Q: What is the target, and where does the antibody meet it?

The target sequence: MVPLAMCKEGEKVVVKGITGGRGIRTRLEGLGIVPGTVMEVLKSGPGPVVVKINGSRVALGFGEAMKIYVEEGA

The starting Fv, numbered sequentially along each chain: VH: EVQLVESGGGLVKPGGSLRLSCAASGFTFSNSAMHWVRQTPEKRLEWVATIRGKSGSSYFPDSVKGRFTISRDNAKNSLYLQMNSLRAEDTAVYYCARAKTVKTPGGLDVMDVWGQGTTVTVSS VL: DIVMTQTPLSLSVTPGQPASISCKSSQRVPEIWDYTMLNWYLQKPGQSPQLLIYYVSNRASGVPDRFSGSGSGTDFTLKISRVEAEDVGVYYCMQFEGMSYTFGGGTKVEIK

Structure prediction before any mutation:
Amino acid sequence: MVPLAMCKEGEKVVVKGITGGRGIRTRLEGLGIVPGTVMEVLKSGPGPVVVKINGSRVALGFGEAMKIYVEEGA
Amino acid sequence: EVQLVESGGGLVKPGGSLRLSCAASGFTFSNSAMHWVRQTPEKRLEWVATIRGKSGSSYFPDSVKGRFTISRDNAKNSLYLQMNSLRAEDTAVYYCARAKTVKTPGGLDVMDVWGQGTTVTVSS
Amino acid sequence: DIVMTQTPLSLSVTPGQPASISCKSSQRVPEIWDYTMLNWYLQKPGQSPQLLIYYVSNRASGVPDRFSGSGSGTDFTLKISRVEAEDVGVYYCMQFEGMSYTFGGGTKVEIK
Repeated sequence: MVPLAMCKEGEKVVVKGITGGRGIRTRLEGLGIVPGTVMEVLKSGPGPVVVKINGSRVALGFGEAMKIYVEEGA
Repeated sequence: EVQLVESGGGLVKPGGSLRLSCAASGFTFSNSAMHWVRQTPEKRLEWVATIRGKSGSSYFPDSVKGRFTISRDNAKNSLYLQMNSLRAEDTAVYYCARAKTVKTPGGLDVMDVWGQGTTVTVSS
Repeated sequence: DIVMTQTPLSLSVTPGQPASISCKSSQRVPEIWDYTMLNWYLQKPGQSPQLLIYYVSNRASGVPDRFSGSGSGTDFTLKISRVEAEDVGVYYCMQFEGMSYTFGGGTKVEIK
């Protein structure tokens, strides 16, 4: 498993976990990012990471994307 | 029983190349990320490479990035490490190890099974 | 750069006596959800490393209950409540951070 920030454009990934305190977990959960969430990486770093979740585009800061651990989709 | 068997170690001159193999059995190889970890003559353990099971995405520490490549043949249950531009500090016993998913909400991984190792010596 | 410091470097123990090994990280060890990414390995003489403890305190399959792990943040401890002859070897802690694995320098355990 790897941080989302280290994934390549075009990868389809599944969220495995989030590091950090309750504040960042709550914010990411509010964006629909929880264990089991499927994402497609549309833009990778350096800088903001853009993912597609349920048809919507979500932009994440590099630091946030480093706290989201993912694995290969099914 | 889960088994990993490394081969391809030997004596090589600085600047040379060597290809290591790891034969896997007793588990669904394509479902597991695989690692190479080396043990120096001073008995330090150093992570060398990781490859993901399905996508084949690979990751390396800076010490070997650009010199080493990792690959897998899922049809042959085989893992490989191609080592180029070898240096004396690459002298080590090289182990392959598998990632096993443990029971956690996200399905987190551990390195649970390691092979017996193959010895690489880089010397004039 | 992450540095994992183990103490002591070597330990000579009378059979049946306890042993304690410290692992200190230069940075806080990551927590993914409620799991701290700190593992322990044992390399017995002439063998490859074997998983002993994962995520601070969980014993791997077949590991006797005389082995226990604890700690948080940067400070972690492996304890052996009663050392047996089969416990001889080199113990390594390891952390996973980002996509990198970092091992401690090892602690050699011997029987007096």

A: It is a bacterial FeoA family protein. The heavy chain faces the target's acidic E11, E71 and E72 and reaches K16, while the light chain covers a largely nonpolar surface including target M1, I18, P35 and Y69. All structures and outcomes here are predictions, as none of these binders has been made or assayed.

Q: How does light I32G/G98A compare with the starting parent?

A: It ranks lower. In the parent, light I32 rests against target M1, G17 and Y69, and the light G98 backbone hydrogen-bonds to Y69. The mutant cannot be placed reliably, so its contacts offer no explanation.

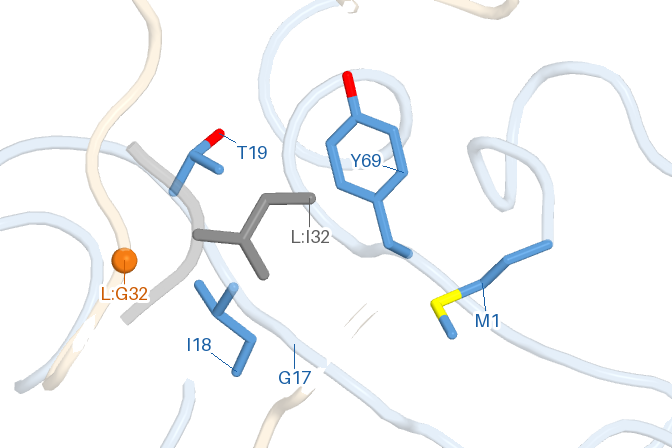
Light I32G near target M1, G17 and Y69, with the old side chain gray, the new orange and target residues blue. The close-ups each come from a single predicted structure, whose polar contacts are dashed; the text follows the consensus of the predictions, so the two can differ.

Q: And larger residues there, light I32W/G98T?

A: This mutant also ranks lower, again without a trustworthy pose. Crowding near target Y69 is conceivable, but neither change can be singled out.

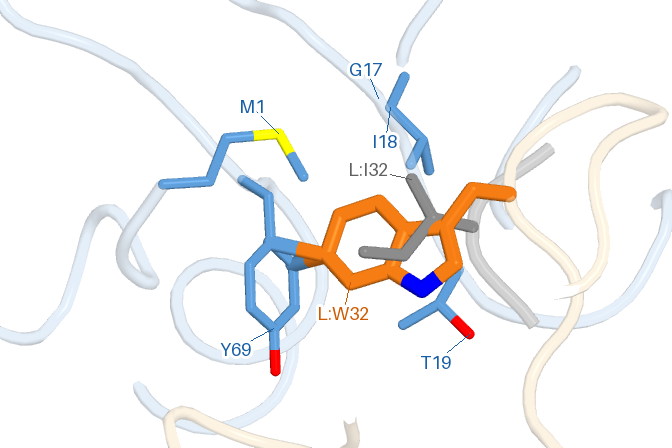
Light I32W with target M1, G17 and Y69.

Q: What does heavy G53K do?

A: It ranks higher and becomes the parent. Lysine keeps the backbone hydrogen bond to target E72 and adds packing against it. Its positive charge probably suits this acidic patch.

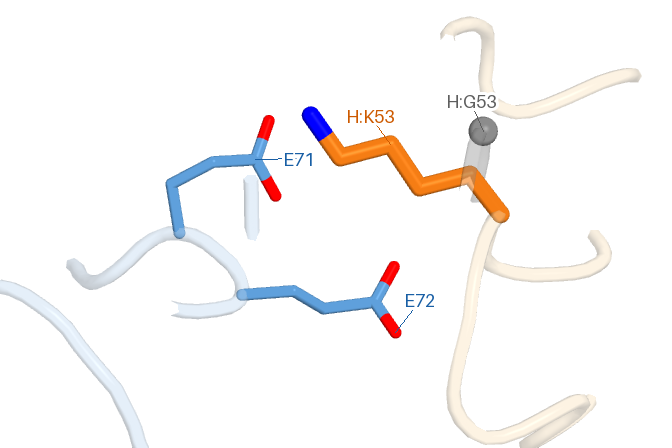
Heavy G53K beside target E71 and E72.

Q: What about heavy D109Y?

A: The rank is about level, so the parent stays. Aspartate sits near the like charge of target E71, whereas tyrosine hydrogen-bonds to E71 and lies against it and M1. These seemingly better contacts leave the tie unexplained.

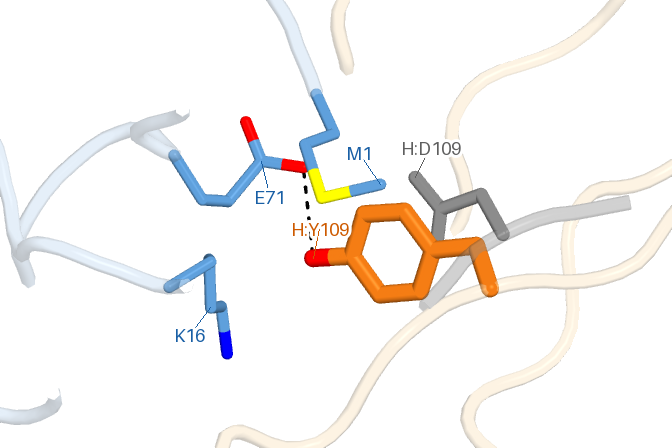
Heavy D109Y among target M1, K16 and E71.

Q: How does light I32V/F96V fare?

A: It ranks lower. Light V32 retains isoleucine's contacts with target G17 and Y69, but light V96 loses phenylalanine's hold on M1 and Y69. The missing ring is the likelier cause, though the changes come together.

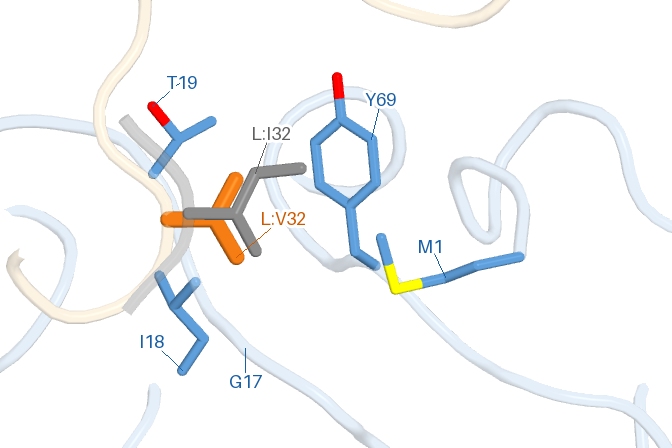
Light I32V near target G17 and Y69.

Q: And light E31H/G98F?

A: Lower than the parent. Light residue 31 only grazes the target either way. Light F98 trades glycine's backbone hydrogen bond to target Y69 for packing against V2, P3 and Y69, while light F96 loses Y69. The new ring may disturb its neighbor's fit.

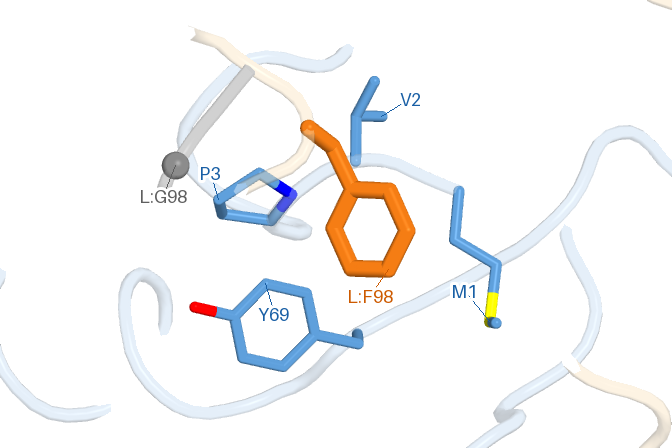
Light G98F with target V2, P3 and Y69, the old binder overlaid on the new pose.

Q: What happens with heavy S55G/light G98F?

A: That pair ranks lower. Heavy residue 55 loses its backbone hydrogen bond to target E72. Light F98 touches target P3, M66 and Y69, but glycine's bond is gone and light M99 leaves target M6. The added packing apparently cannot cover these losses.

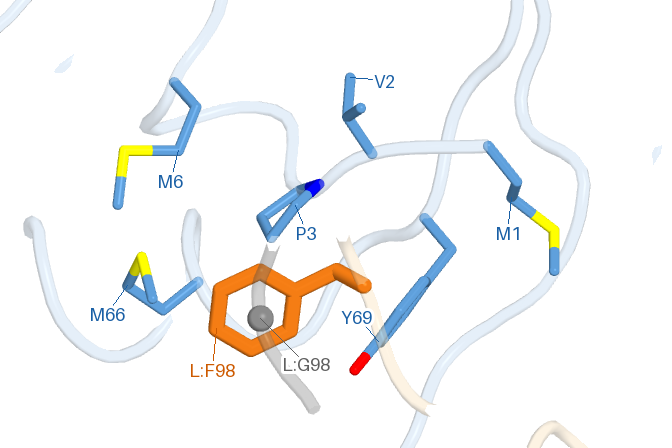
Light G98F near target P3, M6, M66 and Y69.

Q: And heavy K54R/D109S?

A: The ranking hardly moves, and the parent is kept. Arginine preserves lysine's hydrogen bonds to target E72 and G73, shifting its packing from E72 to A74. Serine removes the negative charge near target E71 but merely brushes M1.

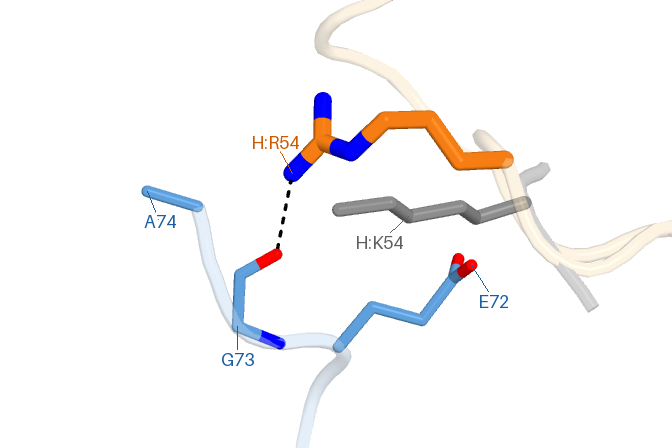
Heavy K54R beside target E72, G73 and A74.

Q: Where does heavy G106D/D109G rank?

A: Lower. Heavy residue 106 loses its faint touch on target K16, and neither new residue holds a lasting contact, although light M99 gains target P3. Moving a glycine may alter the loop's preferred shape, outweighing any relief of repulsion near target E71.

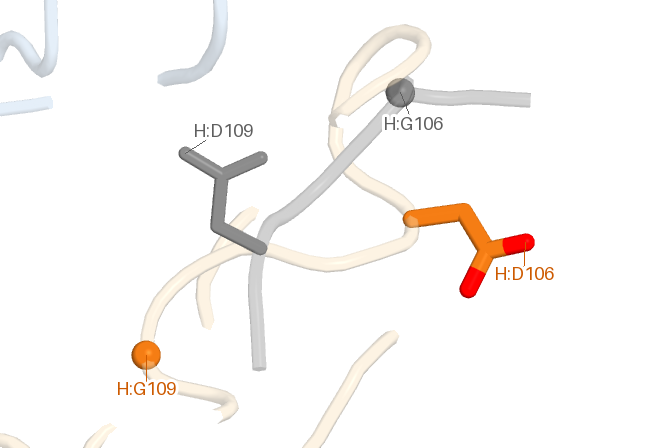
Heavy G106D/D109G, the old binder overlaid on the new pose, with no target residue near enough to draw.

Q: What about heavy P105R/D109Y?

A: This mutant ranks far higher and is the new parent. Arginine reaches target P35, where proline has no stable contact. Tyrosine replaces the repulsion at target E71 with a hydrogen bond and lies against M1, K16 and E71. Target K16 also gains a bond from the heavy G107 backbone and packing from light W33, though heavy K53 stops leaning on target E72. Since D109Y alone is neutral, arginine appears decisive, by itself or in partnership with tyrosine.

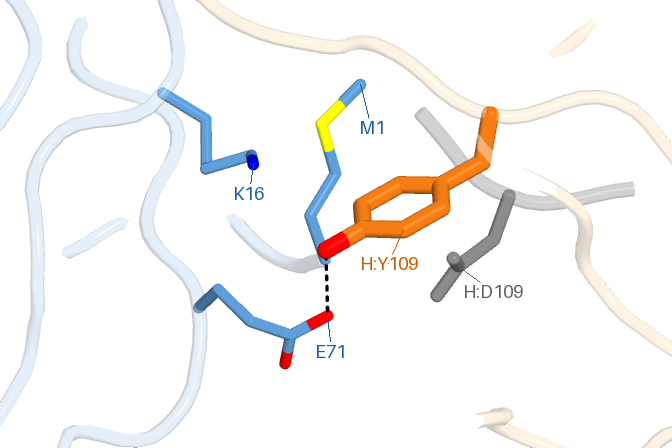
Heavy D109Y with target M1, K16 and E71.

Q: How does heavy G106Q/light G98W do?

A: It ranks far lower. Both glycines' backbone hydrogen bonds, to target K16 and Y69 respectively, disappear. Tryptophan settles against target P3, M6 and M66, and the binder shifts, forming new bonds elsewhere while heavy G107 and L108 release K16. One or both positions probably lack room for a large side chain.

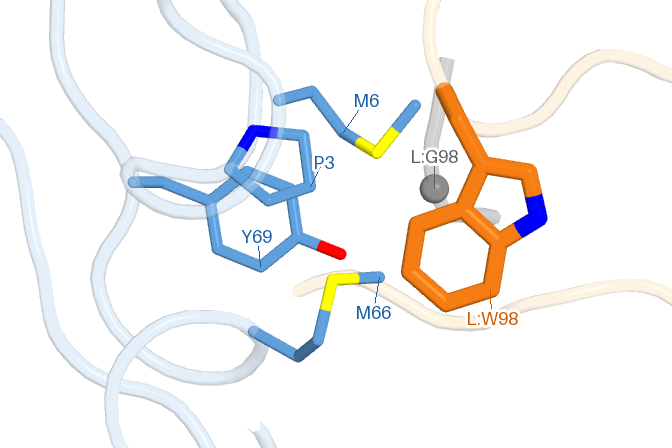
Light G98W among target P3, M6, M66 and Y69.

Q: And heavy K53S?

A: Far lower. Serine keeps the backbone bond to target E72 and adds another hydrogen bond, but loses the packing lysine has on E71 in this parent. Heavy Y109 also loses its bond to E71, and light W33 its packing on target K16. Lysine outranks both glycine and serine, suggesting that length, charge or both matter.

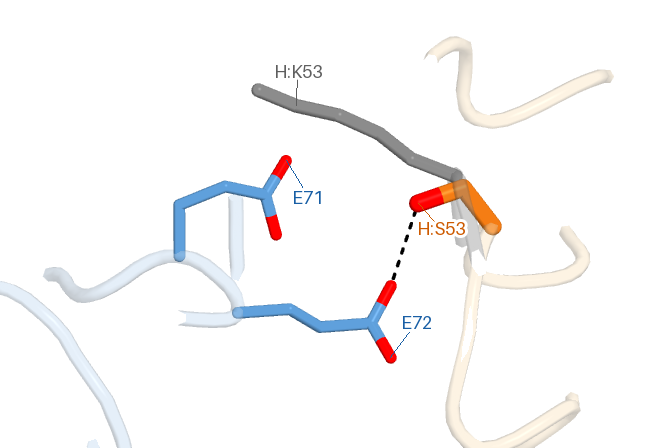
Heavy K53S beside target E71 and E72.

Q: What comes of light P30L/E97H?

A: It ranks higher, and both changes pass into the parent. Leucine nestles against target T19 and Y69, which proline does not steadily engage. Light residue 97 only skims Y69 before and after, so leucine is the more plausible contributor, though no mutant isolates it.

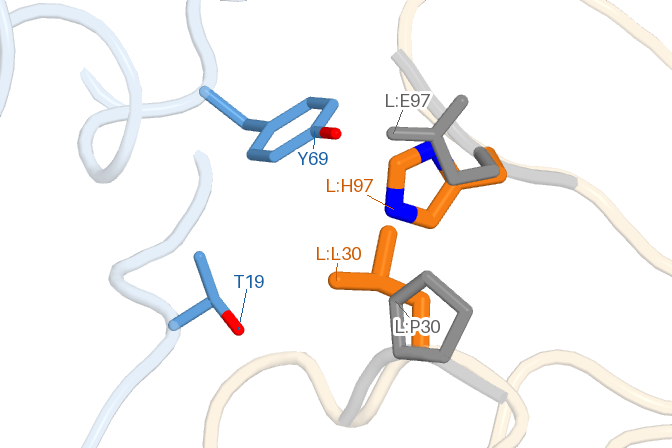
Light P30L/E97H near target T19 and Y69.

Q: And heavy Y109S/light W33L?

A: The mutant ranks far lower. Serine gives up tyrosine's packing and its bond to target E71. Leucine scarcely reaches target K16 and P35, whereas tryptophan covers K16, G17, I18 and P35 and hydrogen-bonds to K16, I18 and R25. Losing both rings seems to strip the core of the interface, despite new heavy contacts at target E11 and M6.

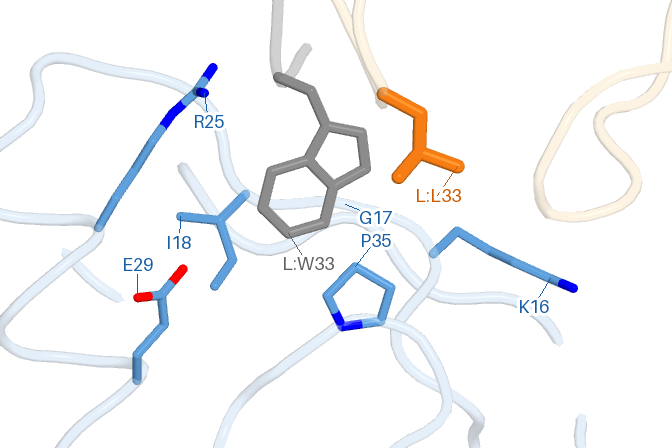
Light W33L with target K16, G17, I18, R25 and P35.

Q: What about heavy Y109H/light L30F?

A: It ranks lower. Phenylalanine keeps leucine's contacts with target T19 and Y69. Histidine still touches target E71 but lacks tyrosine's hydrogen bond and its reach to M1 and K16, and light F96 also loses M1. That points tentatively to the histidine.

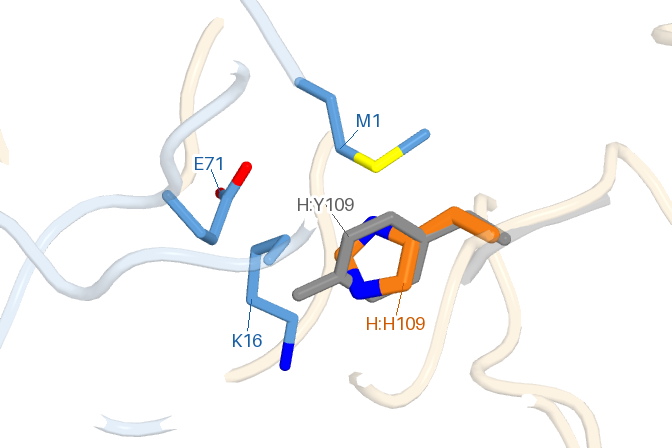
Heavy Y109H near target M1, K16 and E71.

Q: How does heavy G106E/Y109F compare?

A: It falls far lower in rank. Glutamate loses glycine's backbone bond to target K16, and the bond from heavy G107 goes too. Phenylalanine, lacking the hydroxyl, retains only packing on target E71. Heavy K53 and R105 also lose packing, suggesting a wider disturbance that either change could cause.

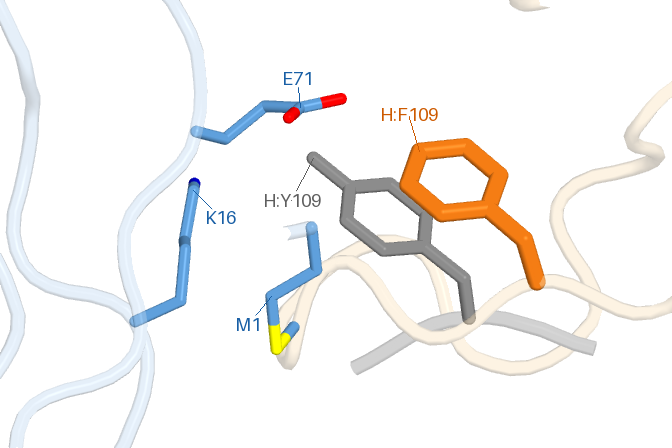
Heavy Y109F with target M1, K16 and E71.

Q: Which design is best overall?

A: The one carrying heavy G53K/P105R/D109Y and light P30L/E97H. It ranks far higher than the start, with a confidently predicted interface.

Its sequence: VH: EVQLVESGGGLVKPGGSLRLSCAASGFTFSNSAMHWVRQTPEKRLEWVATIRKKSGSSYFPDSVKGRFTISRDNAKNSLYLQMNSLRAEDTAVYYCARAKTVKTRGGLYVMDVWGQGTTVTVSS VL: DIVMTQTPLSLSVTPGQPASISCKSSQRVLEIWDYTMLNWYLQKPGQSPQLLIYYVSNRASGVPDRFSGSGSGTDFTLKISRVEAEDVGVYYCMQFHGMSYTFGGGTKVEIK

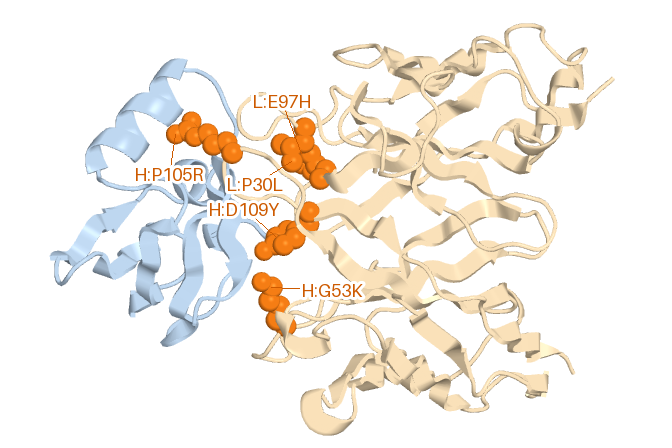
The final complex, with the target pale blue, the binder pale orange and side chains differing from the start as orange spheres.

Q: What does this target want from a binder?

A: The predictions favor long, positive side chains facing its glutamates: heavy R52 and K53 around target E11, E71 and E72, and heavy R105, which forms a salt bridge with target E29 in the final model. Light D34 supplies the opposite charge for target R25.

They also favor aromatic rings at the core: light W33 across target K16 to I18 and P35, light F96 on M1 and Y69, and, alongside heavy R105, heavy Y109 bonding to target E71. Nonpolar light L30 and I32 complete the packing around target Y69.

The glycines at heavy 106 and light 98 are best kept for their backbone hydrogen bonds, since every mutant replacing either ranks lower, although each carries a second change. Shortening heavy K53 or shrinking the core aromatics is likewise disfavored, even when new contacts appear elsewhere.